# Designing a nanobody against a bacterial proteic killer suppression protein

Target, a proteic killer suppression protein (possibly a single domain of it): MIKSFRDRRTAAIARGTPSRKLPRDIQRTALKKLRQLEAATNLDDLRIPPGNRLEALRGNREGQHSIRINSQWRICFRFHDGDAHDVEIVDYH

Starting nanobody: EVKLVESGGGLVQPGGSLRLSCAASGFNFRIEYMAWYRQTPGKQRDLVADIDSDGSTKYGDSVKGRFTISRDNTKNTVYLQMNSLKPEDTAVYYCTAIYTPLGDPNRLYLSWGQGTQVTVSS

This is the structural model for those sequences.
Amino acid sequence: MIKSFRDRRTAAIARGTPSRKLPRDIQRTALKKLRQLEAATNLDDLRIPPGNRLEALRGNREGQHSIRINSQWRICFRFHDGDAHDVEIVDYH
Amino acid sequence: EVKLVESGGGLVQPGGSLRLSCAASGFNFRIEYMAWYRQTPGKQRDLVADIDSDGSTKYGDSVKGRFTISRDNTKNTVYLQMNSLKPEDTAVYYCTAIYTPLGDPNRLYLSWGQGTQVTVSS
């Protein structure tokens, strides 16, 4: 389950509200991915579909994971005890 | 941490009514958003109704015109008035809230209640 969001724009997308602070063309896919993250009970659930490209992050985001929205945008989060924390839509270009 | 407690579920005949309540409690928080979701076994949680801090509401298509969400900000409580209940409305109803700690207004937290059973059967 998702327990927290890093920012208001991510929380808005998760509740089905359009955000002016994100590209219009990613928001439907972002919501779909957030629903997959909500349903996940362990980290390995997120390896499917393989387009998620589940990745453990390093450096300034050590302890986080990401799944891809597209080639540029990702959802970053911490995952422990079956829950996702600090969920954030991030520009990774 | 904010805790959510639902009440008002039960068994009701088709065409009947129920009123659900959900009270939020905790220290030094502001509620941004409250909603009701419902879930049947083996399915995802579906949005039933939500209410934003400005009073704006949204409803799931299957409940529009039959259900009404309302909010009492002085009590941090959300209500769901359910009228013209159908067997298809049988589910566990979950309250949820998005809130901010007053000391950290840039971080948003999501809380869920334990759920209350609504059963619509003759």

The site centres on the target's N-terminal segment. Binder CDR3 residues L108 and L110 form backbone hydrogen bonds with target F5 and K3, respectively. Salt bridges join binder E32 to target R8, binder D52 to target R15, and binder R107 to target D86.

All structures and binding outcomes here are computed, and none has been measured. Numbering runs sequentially along each chain, without an antibody scheme. Substitutions are always in the binder, and each variant is built on and compared with the baseline, the best design so far.

## 1. Y33E + R107M + Y109F

Binder Y33 rests against target R15, binder R107 pairs with target D86, and binder Y109 contacts target S4. What happens when all three change?

Prediction: The variant ranks far lower, with no reliable binding pose. Removing the charge that pairs with target D86 may contribute, but the three effects cannot be separated.

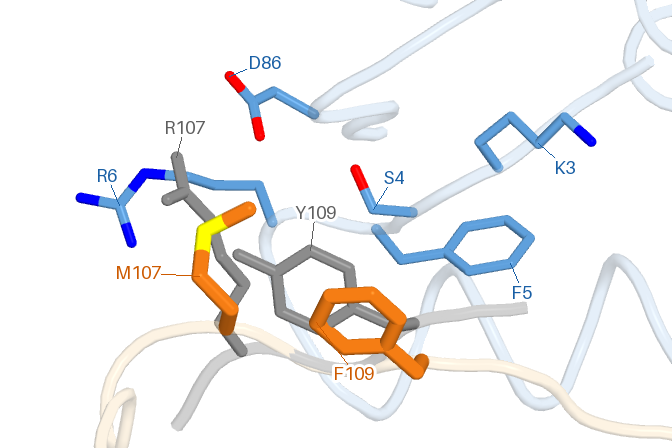
R107M and Y109F near target K3, S4, F5, R6 and D86, with old side chains gray, new ones orange and target residues blue. Each close-up shows one of several predicted models, with close polar atoms joined by dashes; some don't hold up in repeat predictions, and the text doesn't count them.

## 2. Y109G

Can CDR3 do without the ring that lies against target S4?

Prediction: Computed binding goes down sharply, and the pose becomes uncertain. Glycine removes packing surface and probably loosens the backbone between two residues that hydrogen-bond to the target.

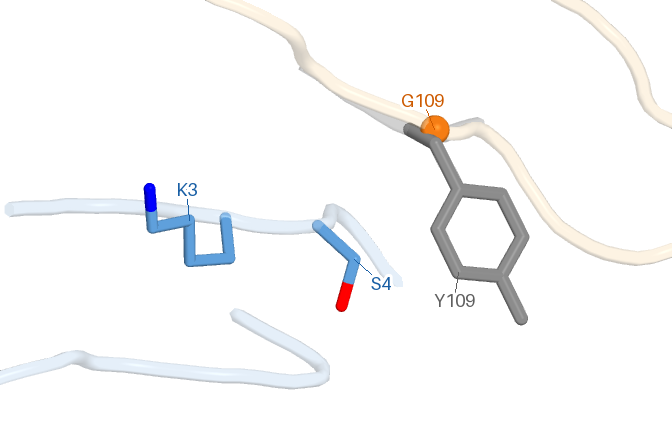
Y109G, overlaid on the earlier design's pose, beside target K3 and S4.

## 3. Y33F + D50W + Y109W

The two binder tyrosines touch target R15 and S4, while D50 in CDR2 has no consistent partner. Do new aromatic side chains suit these positions?

Prediction: The variant underperforms in silico and cannot be placed reliably. The tryptophans may crowd their surroundings, though no contacts confirm this.

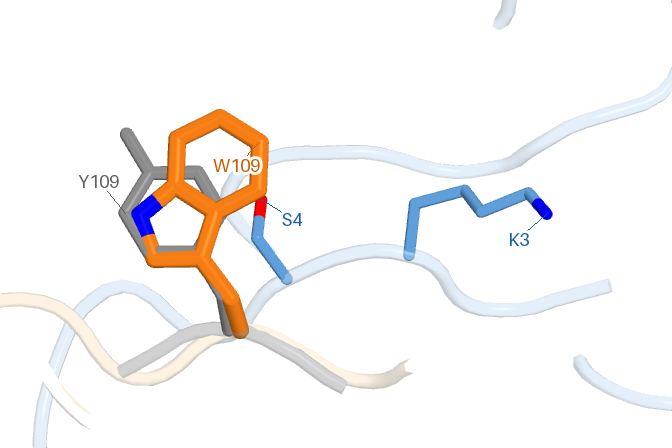
Y109W beside target K3 and S4.

## 4. D52E + K58H + L110E

Binder D52 pairs with target R15, binder K58 grazes target R15 and T17, and binder L110 lies against target I2 and F5. How do two glutamates and a histidine fare here?

Prediction: Predicted binding is much weaker, and no clear pose emerges. One plausible cause is the charge at binder position 110, which would face hydrophobic side chains.

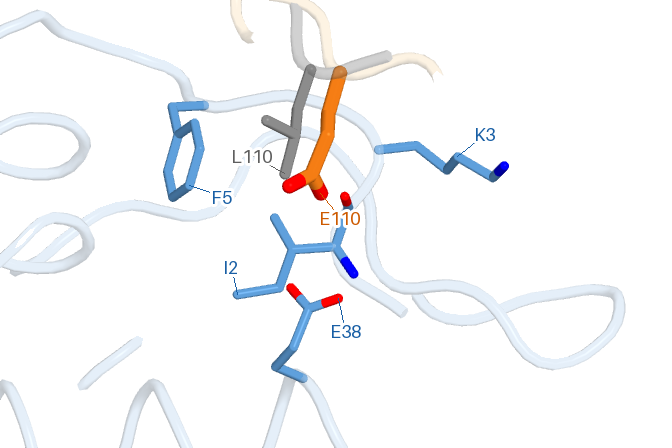
L110E near target I2, K3, F5 and E38.

## 5. D50E + R107A + L108H

Binder L108 packs against target D7 and R8. What if it becomes histidine, while binder R107 gives up its bridge to target D86 and the unpaired binder D50 lengthens?

Prediction: The combination is predicted to impair binding severely. The pose is unresolved, but losing both a salt bridge and a nonpolar side chain could destabilize CDR3's contact.

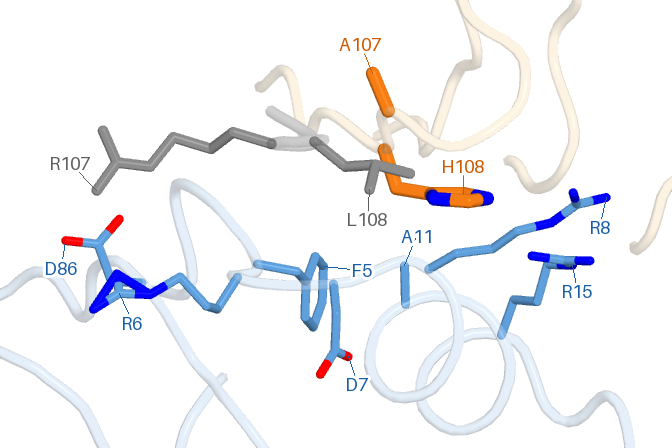
L108H and R107A among target F5, R6, D7, R8, A11, R15 and D86.

## 6. E32F + D50E + L108I

In the binder, E32 pairs with target R8, L108 leans on target D7 and R8, and D50 is unengaged. What follows from swapping one acid for a ring alongside two conservative substitutions?

Prediction: This variant ranks far lower and lacks a dependable pose. The missing charge opposite target R8 is a possible cause, but it is not tested alone.

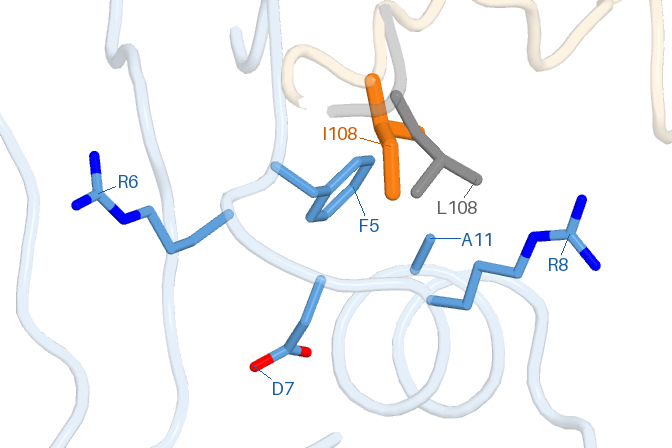
L108I near target F5, R6, D7, R8 and A11.

## 7. D50L

Binder D50 makes no lasting target contact. Does a nonpolar replacement matter?

Prediction: Computed binding goes down, and the binder's placement is uncertain. The acid may help offset nearby target R15 even without a stable salt bridge.

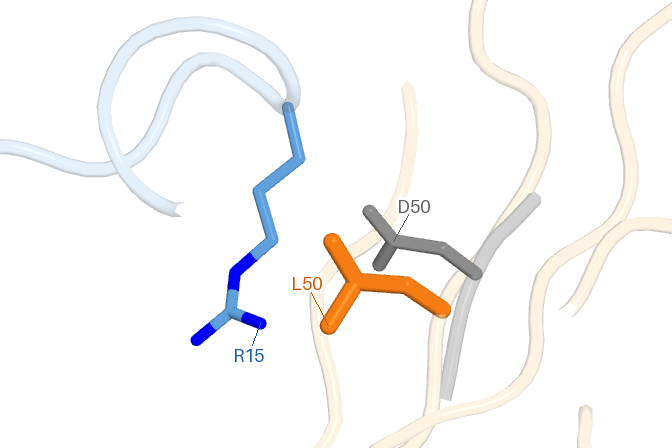
D50L near target R15.

## 8. N106M

N106 in CDR3 only brushes target R6 and D7. What does a longer, greasier side chain do?

Prediction: The variant underperforms in silico, with no trustworthy pose. Such marginal contacts do not explain the drop.

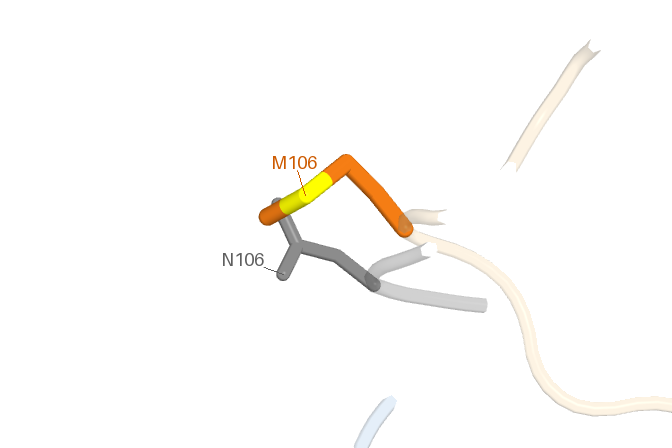
N106M, with no target residue close enough to draw.

## 9. K58R

K58 in CDR2 makes glancing contact with target R15 and T17. Does exchanging one positive side chain for another make a difference?

Prediction: Predicted binding is stronger, and K58R enters the baseline. Binder R58 hydrogen-bonds to the backbone of target R15 and G16, probably because arginine offers more reach and more donors than lysine. Elsewhere, binder W112 gains a hydrogen bond to target E38, and binder L108 shifts its packing from target D7 to F5.

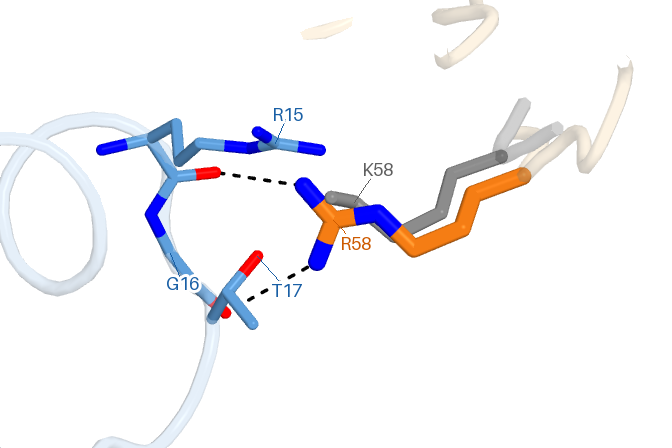
K58R beside target R15, G16 and T17.

## 10. Y33V + N106D + L110V

Binder Y33 lies against target R15, binder N106 skims target R6, and binder L110 covers target I2 and F5. What comes of two smaller side chains and an added acid?

Prediction: The variant ranks higher, and all three substitutions carry forward. Binder V33 still touches target R15, which now pairs with binder D50 instead of D52 and also meets binder I98. The smaller valine may make room for this arrangement.

Binder V110 keeps the backbone bond to target K3 and packs against target K3 and F5. Binder D106 stays peripheral, and binder R58 loses its bond to target G16. No single substitution can take the credit from this comparison.

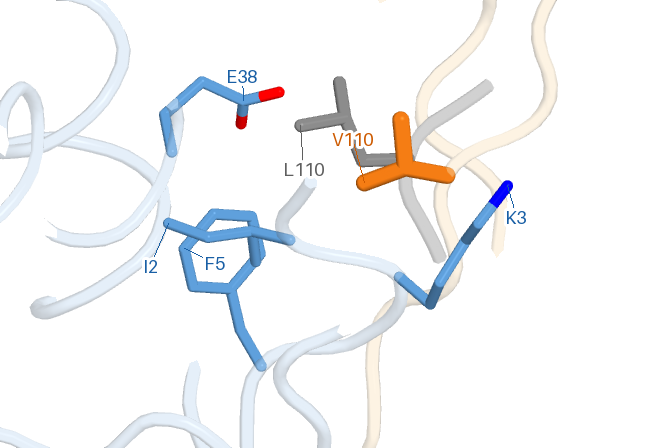
L110V near target I2, K3, F5 and E38.

## 11. D54G + I98L + P101L

I98 in CDR3 contacts target R15, whereas binder D54 and P101 have no regular partners. How does a glycine with two leucines compare?

Prediction: The trio is predicted to improve binding and joins the baseline. Binder L98 now nestles against target F5 and A11, a plausible nonpolar match. Binder G54 and L101 make no steady contact, but could contribute through loop shape.

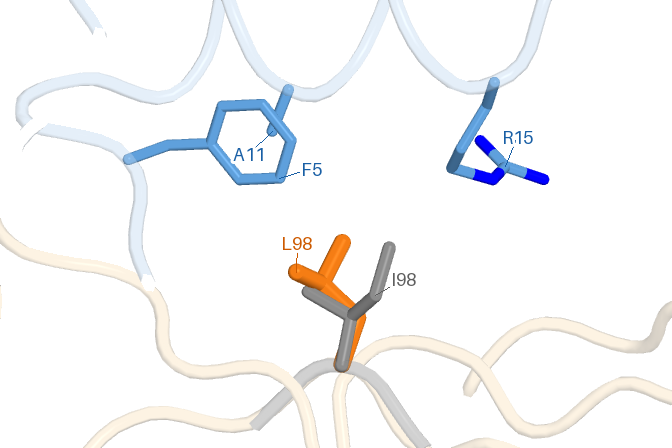
I98L near target F5, A11 and R15.

## 12. L98Y + P105D + L108W

Binder L98 touches target F5 and A11. Target R8 packs against binder L108 and grazes binder P105. What do two aromatics and an acid change?

Prediction: The variant ranks lower. Binder Y98 contacts target F5 and R15, binder W108 spreads across target F5, R8 and A11, and binder D105 finds no partner. The bridge from binder E32 to target R8 disappears, suggesting that the added bulk disturbs its neighbours.

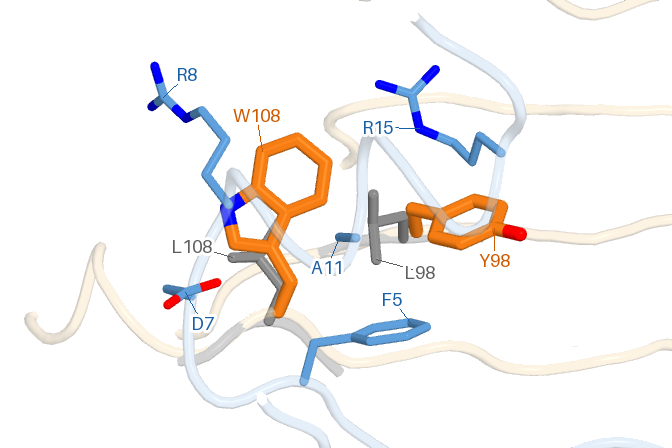
L108W and L98Y among target F5, D7, R8, A11 and R15.

## 13. E32L + V33I + L108G

Binder E32 and L108 both engage target R8, and binder V33 touches target R15. What if the first loses its charge, the second loses its side chain and the third grows slightly?

Prediction: Computed binding goes down steeply, leaving no credible pose. Target R8 would lose both charge pairing and packing, and glycine may also slacken CDR3.

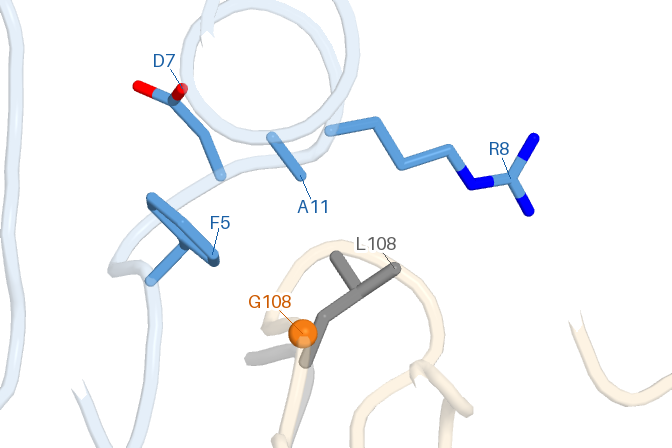
L108G near target F5, D7, R8 and A11.

## 14. E32S + V33R + L108I

The same binder positions, facing target R8 and R15, change again. How do serine, arginine and isoleucine perform?

Prediction: The variant ranks about level, so the baseline stays. Binder S32 loses the salt bridge, while binder I108 keeps the backbone bond to target F5 and packs against target R8 and A11. Binder R33 hydrogen-bonds to target T17 but sits near the like charge of target R15.

New framework contacts may offset the costs: binder Y37 meets target R15, and binder Q44 and R45 hydrogen-bond to target R35.

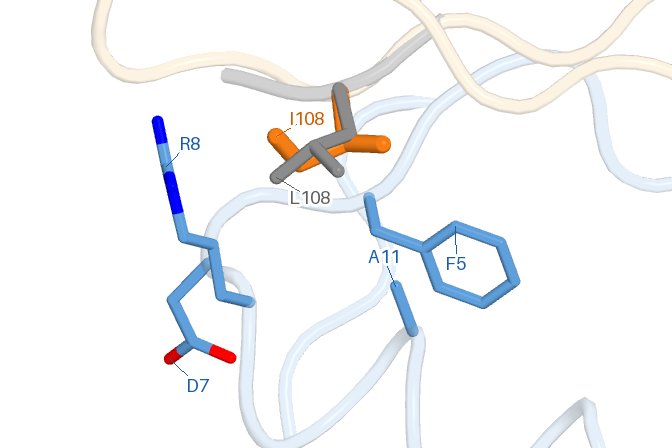
L108I beside target F5, D7, R8 and A11.

## 15. R58M

Binder R58 hydrogen-bonds to the backbone of target R15 but also lies near its positive charge. What happens with a neutral side chain?

Prediction: Predicted binding is far weaker. Binder M58 only brushes target R15 and T17. The hydrogen bonding apparently matters more than any repulsion relieved.

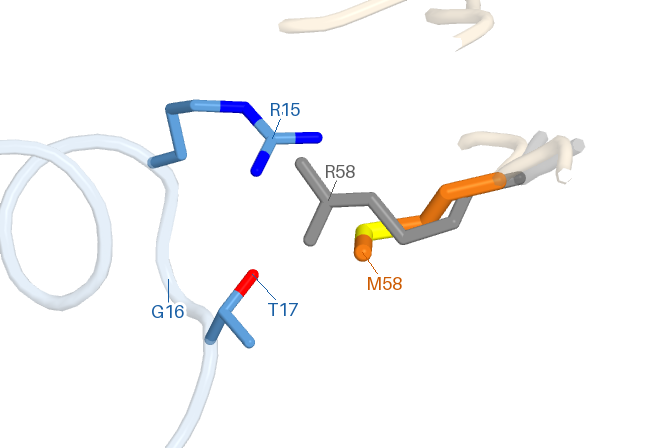
R58M beside target R15, G16 and T17.

## 16. V33Y

V33 in CDR1 rests on target R15. What does restoring the original tyrosine do?

Prediction: The variant underperforms in silico by a wide margin. Binder Y33 still touches target R15, but that arginine loses its bridge to binder D50, and its charge no longer sits near binder R58. This single substitution supports the idea that the ring obstructs a favorable arrangement around target R15.

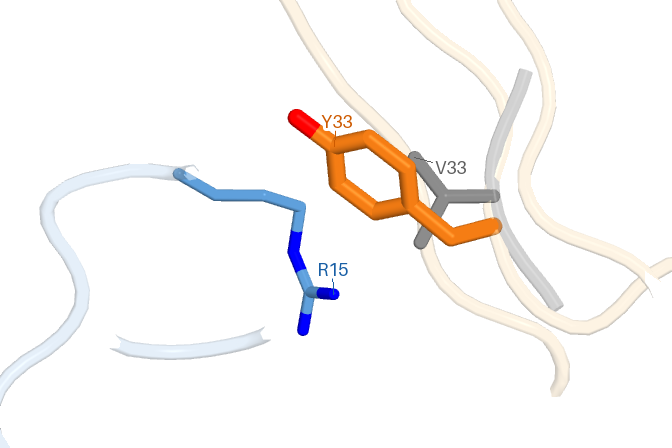
V33Y beside target R15.

## 17. V33Y + R58K + D106G

Binder V33 and R58 both engage target R15, while binder D106 skims target R6 and D7. What if the first two revert and the third becomes glycine?

Prediction: This combination ranks far lower. Binder Y33 keeps its packing, but binder K58 scarcely reaches target R15, and binder D50 again loses its salt bridge. Binder G106 remains peripheral, so the two reversions are the likelier cause.

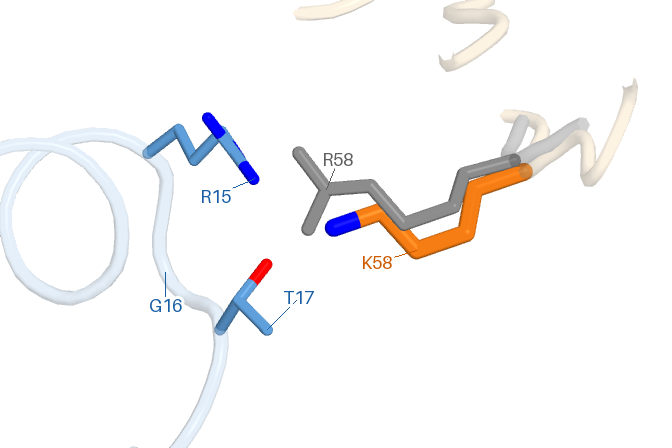
R58K beside target R15, G16 and T17.

## The resulting design and what the target wants

The best design is variant 11: EVKLVESGGGLVQPGGSLRLSCAASGFNFRIEVMAWYRQTPGKQRDLVADIDSGGSTRYGDSVKGRFTISRDNTKNTVYLQMNSLKPEDTAVYYCTALYTLLGDPDRLYVSWGQGTQVTVSS

It carries Y33V + D54G + K58R + I98L + P101L + N106D + L110V, ranks far higher than the start, and has a confidently modelled interface.

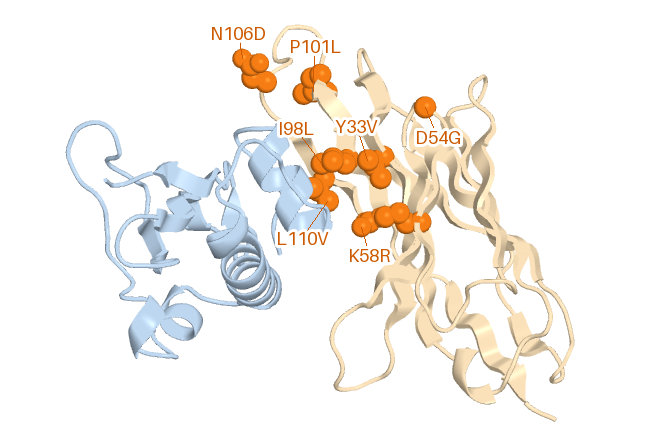
The final complex, with the target pale blue, the binder pale orange and side chains that differ from the start as orange spheres.

The predictions favor a CDR3 that pairs its backbone with target K3 and F5 through binder positions 110 and 108. Medium-sized nonpolar side chains suit binder positions 98, 108 and 110, and binder Y109 supplies packing against target S4. The best design also retains binder R107 opposite target D86 and binder W112 against target M1, though neither is tested alone. An acid at binder position 32 complements target R8, but one variant holds level without it.

Around target R15, the predictions favor a compact valine at binder position 33, aspartate at 50 for a salt bridge, and arginine at 58 to reach the target backbone.

Single substitutions in the binder argue against tyrosine at 33, leucine at 50, methionine or lysine at 58, methionine at 106 and glycine at 109. Combined substitutions suggest, less firmly, avoiding a charge at 110, glycine at 108, and bulky aromatics at 98 and 108 together.